Researcher: How does a small protein grip a site that mixes greasy side chains, charges and a glycine-bearing strand with exposed backbone? The target is the CheY-P phosphatase CheX from Sporomusaceae.

Target sequence: MDVKLINPFVDAVAAVMPQLGFAQISRGGLSAGDQYVTSKGLTVVVGVTNALTGSIAYNMTEDTARKIASTMMMGMPVAALDDMAQSAISEMVNMVTSNAVTSLGKMGVVVKLLPPGLVVGDNSKIKVSESKFLAIEIMVDSERLELNFGLGT

Starting minibinder: DDDDEEEVKYLKESLQLIIDYIETELTREYGLDEELDIEVKYGGKTKKLKNLRELINKLKDIKDNVTEDNVEDYKDLRITIDDFIIYLRKQQ

The two are predicted to dock like this:
């Protein structure tokens, strides 16, 4: 896994999340894992093809997903991960991933995105790599957004 | 023991990825000699370091010296750089 592929996504979160109503974005952690990410409440998986093959999994708790969806809907209370909340999170992921893909293209890495897959619930094992993956935790105000990279495997 | 051999491989590969990330991505934000609040924790021990250069050197030393005989000394490896944390997930 080429670690130079991570910062375009970190920068994308920092560029996109303020447009959605969040103020402060910072790094919260990095970890290395083997093959599978354990779902924490809502996980959005985006497949990548062409110059790279693999996936990026956006993993968050239910509470975090509800908070992000609420902020995207102008503060409307979100009591459950219903279709509207799931659509809001999918739109956030699409905006971040598209921004990152544009940056990858400027680096000469031209990729194609597959439609996202959503996994609702916790404790599901989601394969993101045939070997190692890197995970970066990004703090979005007080919320933790985990990006899991199984690219180029 | 086969489990220890796999743990050594896992640790070395994970450390290489972490070293690569620090050398290519974190050094774009911080100078190698820039003063930072760094802790490396493993096996119940804590080592304080002053900058990314010392951190990189420490991690390379661990990677180069870990064996089946001492791999348990490095369990629960965690690195804190100010508020940023780097860690190894449990091997499956």
């Amino acid at each position: 896994m080429d670690v130079k592929l991570i910062n375009p996504f970190v920068d994308a979160v920092a560029a996109v999340m303020p447009q959605l109503g969040f103020a402060q974005i910072s790094r919260g952690g990095l970890s290395a894992g083997d093959q599978y990410v354990t779902s924490k409440g809502l996980t959005v998986v985006v497949g990548v093809t062409n110059a790279l093959t693999g996936s990026i999994a956006y993993n968050m708790t239910e509470d975090t997903a509800r908070k992000i969806a609420s902020t995207m809907m102008m503060g409307m209370p979100v009591a459950a991960l219903d279709d509207m909340a799931q659509s809001a999170i999918s739109e956030m992921v699409n905006m971040v991933t598209s921004n990152a893909v544009t940056s990858l293209g400027k680096m000469g890495v031209v990729v194609k995105l597959l439609p996202p897959g959503l996994v609702v619930g916790d404790n599901s094992k989601i394969k993101v790599s045939e070997s190692k993956f890197l995970a970066i935790e990004i703090m979005v105000d007080s919320e933790r957004l985990e990006l899991n990279f199984g690219l180029g495997t | 023991d086969d489990d220890d051999e796999e743990e050594v491989k896992y640790l070395k590969e994970s450390l290489q990825l972490i070293i690569d990330y620090i050398e290519t991505e974190l050094t774009r934000e911080y100078g190698l000699d820039e003063e930072l609040d760094i802790e490396v924790k493993y096996g119940g021990k804590t080592k304080k370091l002053k900058n990314l250069r010392e951190l990189i050197n420490k991690l390379k030393d661990i990677k180069d010296n870990v064996t089946e005989d001492n791999v348990e000394d490095y369990k629960d490896l965690r690195i804190t750089i100010d508020d940023f944390i780097i860690y190894l997930r449990k091997q499956q």

Modeller: The starting binder lays its first helix against target Val3, Asn7, Lys132 and Leu134, while a loop follows the target strand from Arg27 to Ala32. All structures here are predictions, and every outcome is computed from them rather than measured.

Researcher: What does E25D/D83E/F84L do to that design?

Modeller: Computed binding goes down sharply, and no reliable pose remains. Binder Glu25, in the helix, hydrogen bonds to target Asn7, and Phe84, in the loop, covers target Arg27 through Leu30. Asp83 has no steady partner. Shorter side chains at 25 and 84 may lose their reach, but the replacements cannot be separated.

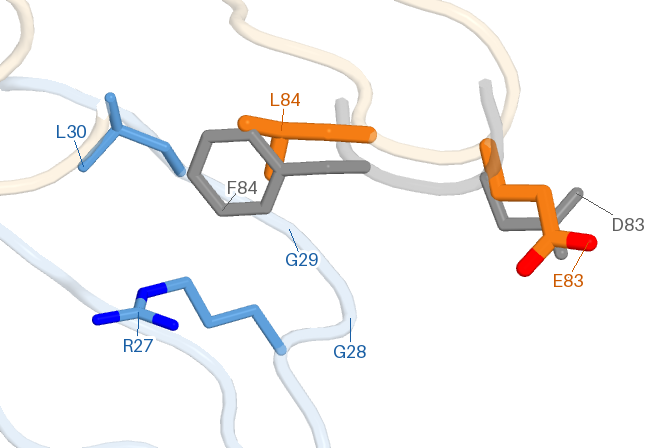
F84L and D83E near target Arg27 to Leu30, with old side chains gray, new ones orange and target residues blue. Here and below, any dashes link polar atoms that lie close in one sampled model; the text goes by what most predictions agree on, which may be fewer bonds.

Researcher: And Y87R, in the loop?

Modeller: It is predicted to be very harmful, leaving the binder's placement uncertain. Binder Tyr87 rests on target Ser31 and pairs its backbone with Leu30 and Ala32. Arginine has the same backbone groups, so the ring may be what steadies that pairing.

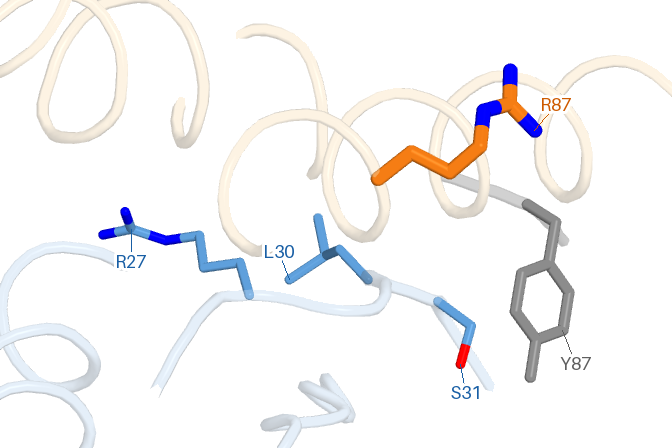
Y87R overlaid on the earlier pose, with target Arg27, Leu30 and Ser31.

Researcher: What about L17E, in the first helix?

Modeller: The modelled interface deteriorates badly, with no dependable pose. Binder Leu17 lies against target Leu134. A carboxylate there would give up water for a hydrocarbon neighbour, probably a poor trade.

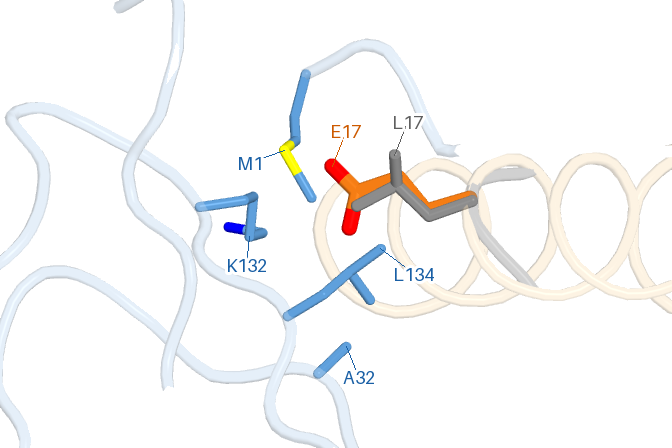
L17E overlaid on the earlier pose, with target Met1, Ala32, Lys132 and Leu134.

Researcher: One turn along the helix, how does Y21N fare?

Modeller: Predicted binding is stronger, and this becomes the parent sequence, the base for further replacements. Binder Tyr21 hydrogen bonds to target Arg27 and touches Leu30, whereas asparagine sits against Leu30 and Leu134. Binder Ser14 gains a hydrogen bond to target Lys132, though Glu13 loses its salt bridge there and Glu25 its bond to target Asn7. The smaller residue may let this helix settle differently.

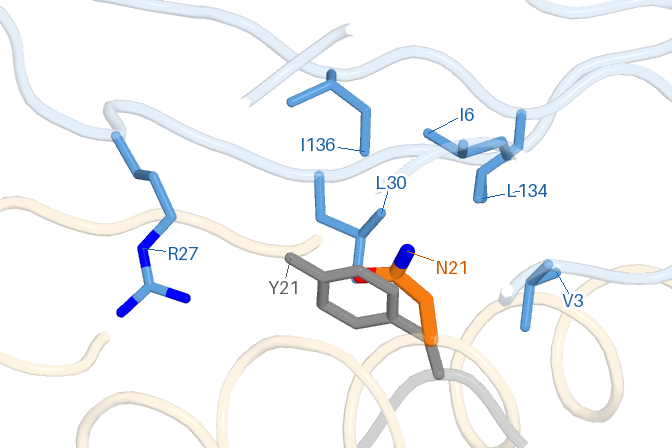
Y21N among target Val3, Ile6, Arg27, Leu30, Leu134 and Ile136.

Researcher: What follows from Y10F/N21D/F84W?

Modeller: The variant is far inferior by the score and has no convincing placement. Binder Tyr10, against target Asp34 and Lys132, loses its hydroxyl. Position 21 acquires a charge beside the target leucines, and a larger ring replaces Phe84. Any of these could be responsible.

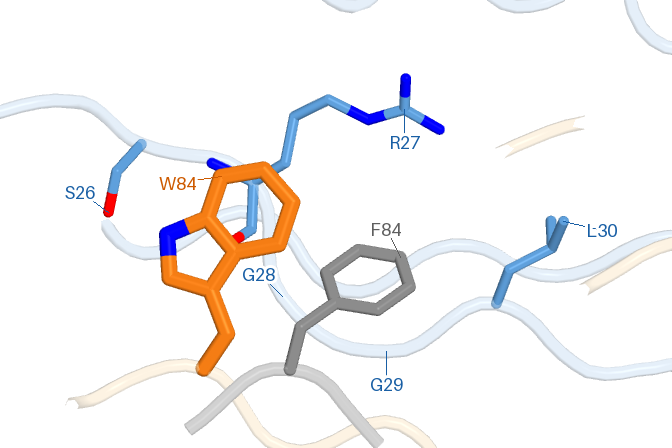
F84W beside target Ser26 to Leu30.

Researcher: What does F84Q do to the parent sequence?

Modeller: Computed binding falls steeply, and the pose becomes unreliable. Binder Phe84 lies over target Gly28 and Gly29, where the absence of side chains lets a flat ring approach the backbone. A flexible amide probably covers that surface poorly.

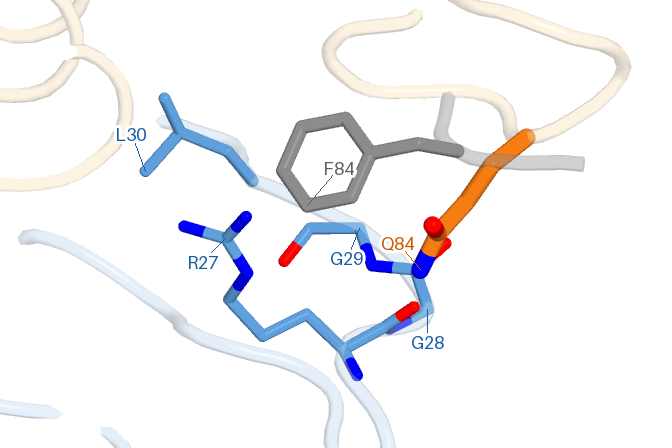
F84Q overlaid on the earlier pose, with target Arg27 to Leu30.

Researcher: And I85P, next door?

Modeller: It is predicted to be harmless, with no clear gain, so it is not kept. Binder Ile85 makes backbone hydrogen bonds with target Gly28 and Leu30. Proline, lacking an amide hydrogen, keeps only the Leu30 bond but touches Gly29. Binder Tyr87 also regains a backbone bond to target Ala32, which may compensate.

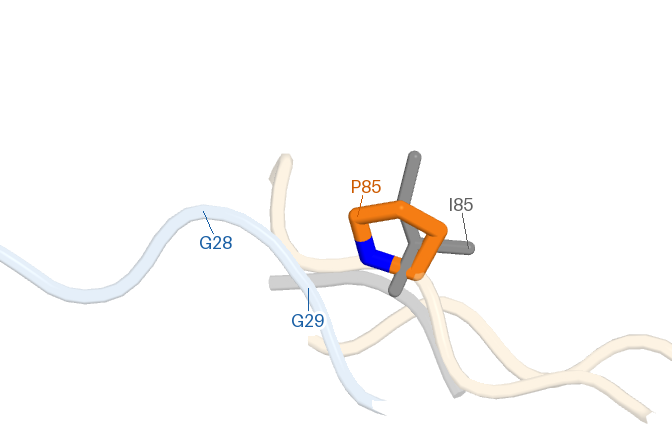
I85P beside target Gly28 and Gly29.

Researcher: Back in the helix, what about Y10Q?

Modeller: The modelled interface improves, and Gln10 joins the parent sequence. The binder's tyrosine leans on target Asp34 and Lys132. Glutamine stays against Lys132 and adds hydrogen bonds to it, including one involving backbone. An amide that both donates and accepts seems well suited to this polar spot.

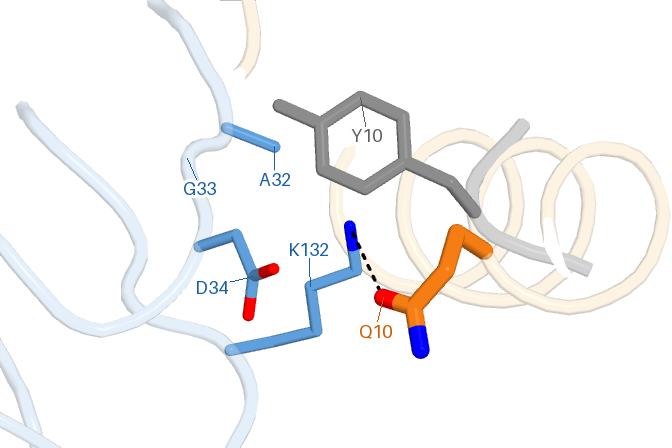
Y10Q near target Ala32, Gly33, Asp34 and Lys132.

Researcher: How does E5K/S14N/R78K compare?

Modeller: Predicted binding is much weaker. Binder positions 5 and 78 have no steady target contact before or after. At 14, serine's hydrogen bond to target Lys132 gives way to asparagine touching Ala32 and Lys132 and bonding to Asp34. Binder Gln10 loses its backbone bond to Lys132, while Glu13 regains its salt bridge. These exchanges do not readily explain so large a drop.

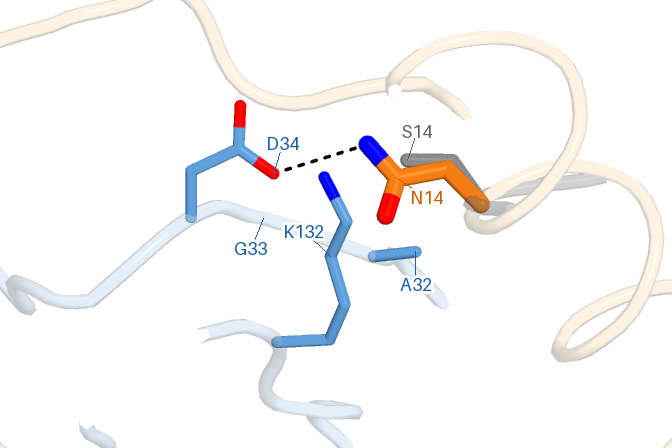
S14N with target Ala32, Gly33, Asp34 and Lys132.

Researcher: What happens with Y87N?

Modeller: The design is greatly inferior by the score, without a trustworthy pose. As with arginine, the binder loses the ring against target Ser31, beside the backbone pairing with Leu30 and Ala32. Both results suggest that a polar group cannot stand in for it in this arrangement.

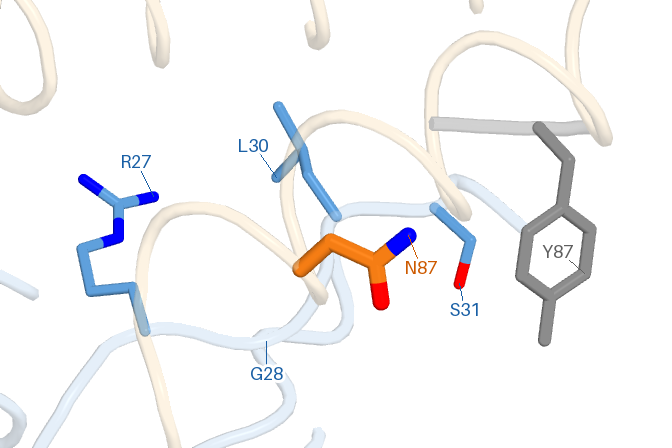
Y87N overlaid on the earlier pose, with target Arg27, Gly28, Leu30 and Ser31.

Researcher: And E25D/R28L/I85M?

Modeller: Together they are predicted to be very harmful. Binder Glu25 touches target Asn7 and Val10 and forms a salt bridge with Arg27, but the shorter aspartate reaches only Asn7. Binder Arg28 pairs with target Asp11, while leucine merely grazes Asn7. Met85 keeps the backbone bond to target Leu30 but not Gly28. The lost charge pairs may matter, although binder Glu29 picks up Arg27, and no replacement is isolated.

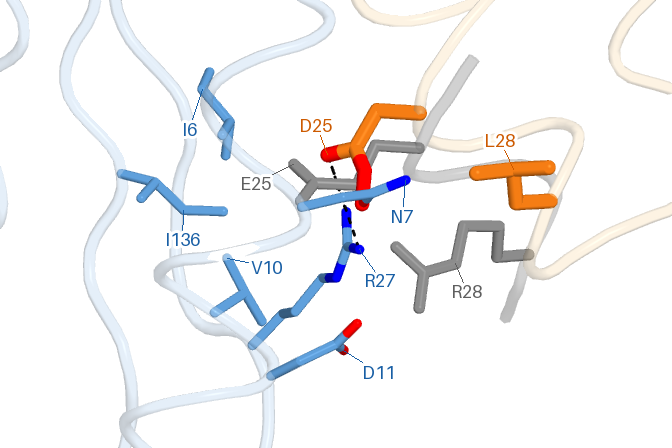
E25D and R28L near target Asn7, Val10, Asp11 and Arg27.

Researcher: What comes of L17M/I18M/Q92K?

Modeller: Computed binding drops a long way, and no pose is well supported. In the parent sequence, Leu17 meets target Met1 and Lys132, Ile18 meets Leu30 and Ala32, and the terminal Gln92 touches Tyr36. Flexible methionines may fit less snugly than branched side chains, though the added lysine could also contribute.

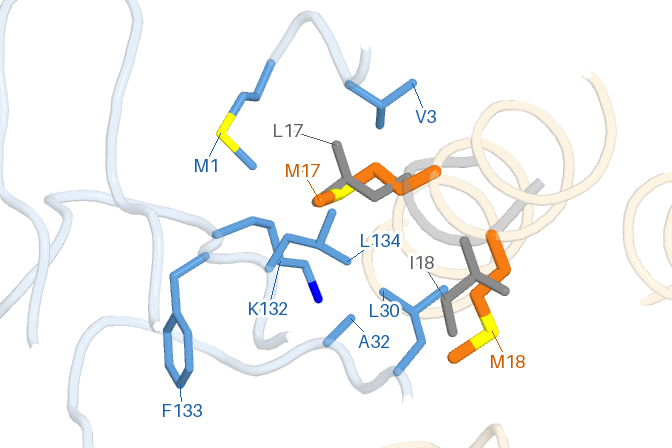
L17M and I18M near target Met1, Leu30, Ala32, Lys132 and Leu134.

Researcher: What does F84W do by itself?

Modeller: The modelled interface deteriorates greatly. Tryptophan covers the same target stretch as phenylalanine, Arg27 through Leu30. However, binder Gln10 loses a hydrogen bond to target Lys132 and Asn21 loses one to Arg27, while Glu29 gains a salt bridge with Arg27. The bulkier ring may nudge the helix out of position.

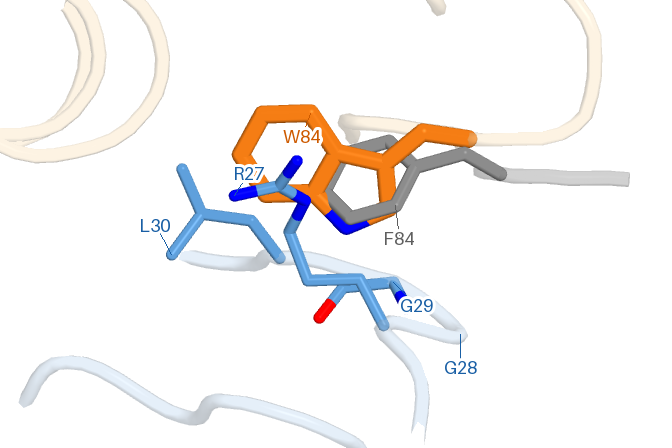
F84W against target Arg27 to Leu30.

Researcher: How about N21Y/T80V/I81F?

Modeller: Computed binding goes up, and all three enter the parent sequence. The pose shifts. Binder Asn21 touches target Leu30 and Leu134 and bonds to Arg27. Tyrosine keeps these, adds Val3, Ile6 and Ile136, and bonds to Asn7.

Binder positions 80 and 81, in the third strand, previously lack steady contacts. Now Val80 brushes the target glycines, while Phe81 covers Arg27 through Leu30 and pairs its backbone with Gly28, taking over the surface Phe84 occupied. Tyr21 may fit better in this pose than at the start, but the credit belongs to the combination.

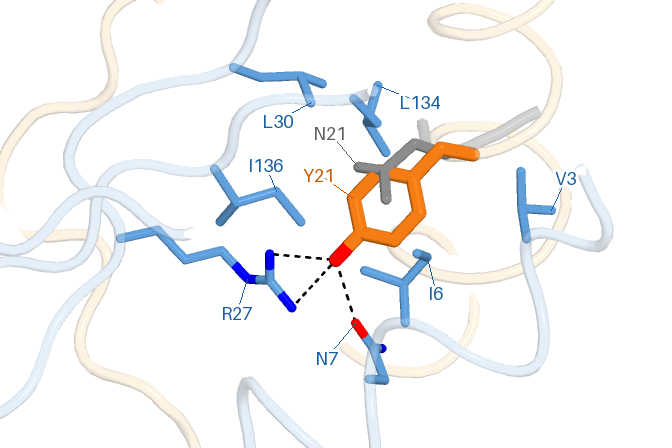
N21Y among target Val3, Ile6, Asn7, Arg27, Leu30, Leu134 and Ile136.

Researcher: And S14N alone, on this parent sequence?

Modeller: Predicted binding is essentially unchanged, so serine stays. Like serine, the binder's asparagine hydrogen bonds to target Lys132, and it also bonds to Asp34 and touches Ala32. Extra contacts need not bring a gain. The earlier drop with Asn14 may reflect its companion replacements or the different pose.

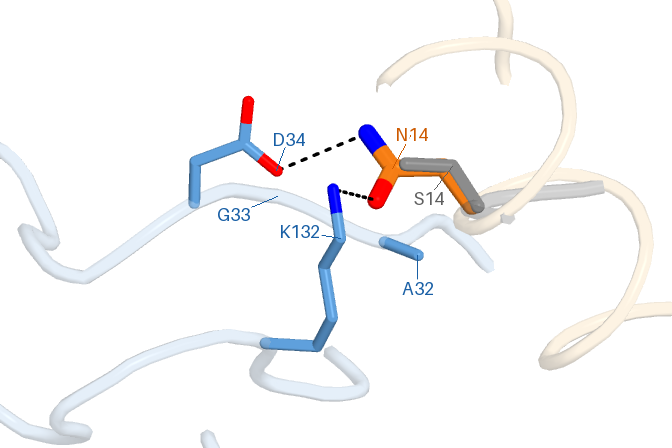
S14N beside target Ala32, Gly33, Asp34 and Lys132.

Researcher: What is the effect of F81L?

Modeller: Predicted binding is far weaker. Where binder Phe81 spans target Arg27 through Leu30, leucine only skims Arg27 and Gly28. Backbone bonds disappear from binder 81 to target Gly28, from 84 to Arg27 and from 86 to Ile25. The ring appears to anchor the whole pairing in a way that greasiness alone cannot.

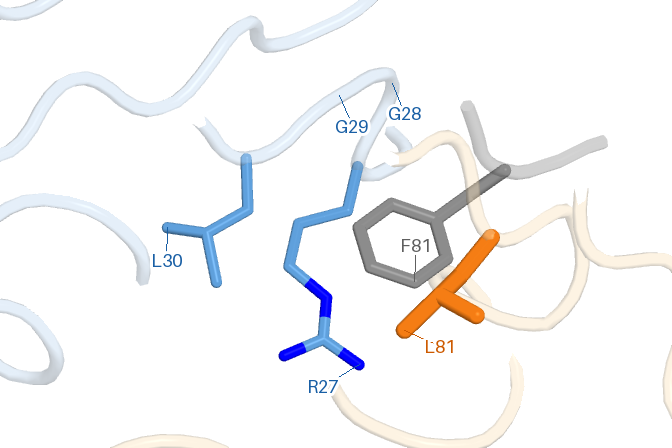
F81L against target Arg27 to Leu30.

Researcher: And F84Q in the present arrangement?

Modeller: It is predicted to be very harmful here too. Binder Phe84 now lies against target Arg27 and pairs with its backbone. Glutamine still touches Arg27 and bonds to its backbone, but the pose shifts, with binder Ile18 leaving target Leu30 and Ser31. Phenylalanine probably helps hold the binder in register.

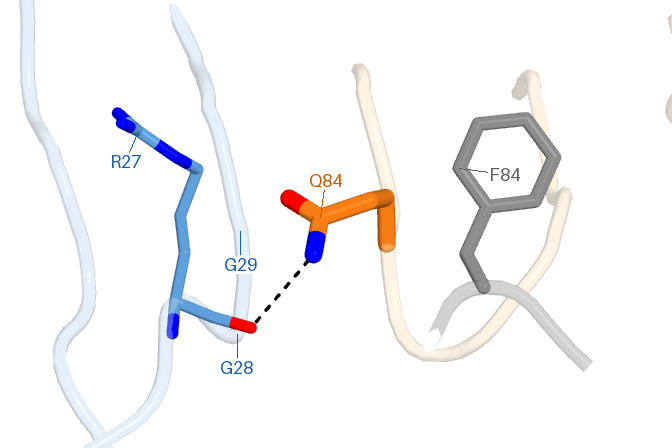
F84Q near target Arg27, Gly28 and Gly29, with the old binder overlaid on the new pose.

Researcher: Which design is best overall?

Modeller: The one carrying Y10Q/T80V/I81F, with Tyr21 restored. It is far superior to the start by the score, and its interface is predicted with confidence.

Final sequence: DDDDEEEVKQLKESLQLIIDYIETELTREYGLDEELDIEVKYGGKTKKLKNLRELINKLKDIKDNVTEDNVEDYKDLRIVFDDFIIYLRKQQ

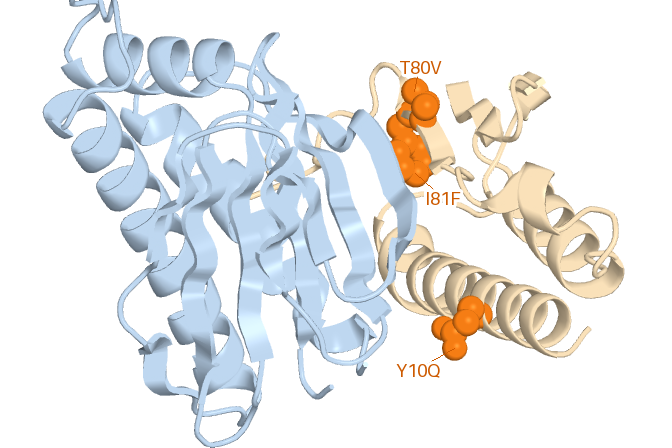
The final complex, with the target pale blue, the binder pale orange and side chains that differ from the start as orange spheres.

Researcher: So what does this target want from a binder?

Modeller: The predictions favor backbone pairing along the target strand from Ile25 to Leu30, supplied by binder positions 79, 81, 84 and 86, with Phe81 over the glycines and Phe84 against Arg27. On the helix, they favor branched hydrophobic residues at 17 and 18, facing target Leu134 and Leu30, and in the final pose Tyr21 reaching toward Val3, Ile6 and Ile136. Target Lys132 suits neutral hydrogen bonders, with glutamine at binder 10 and serine or asparagine at 14, while binder Glu29 offers Arg27 a counter-charge.

They argue against a charge at binder 17, leucine at 81, and glutamine at 84. In the earlier pose, tryptophan at 84 and arginine or asparagine in place of Tyr87 also fare badly, so a preference is best read together with the pose that produces it.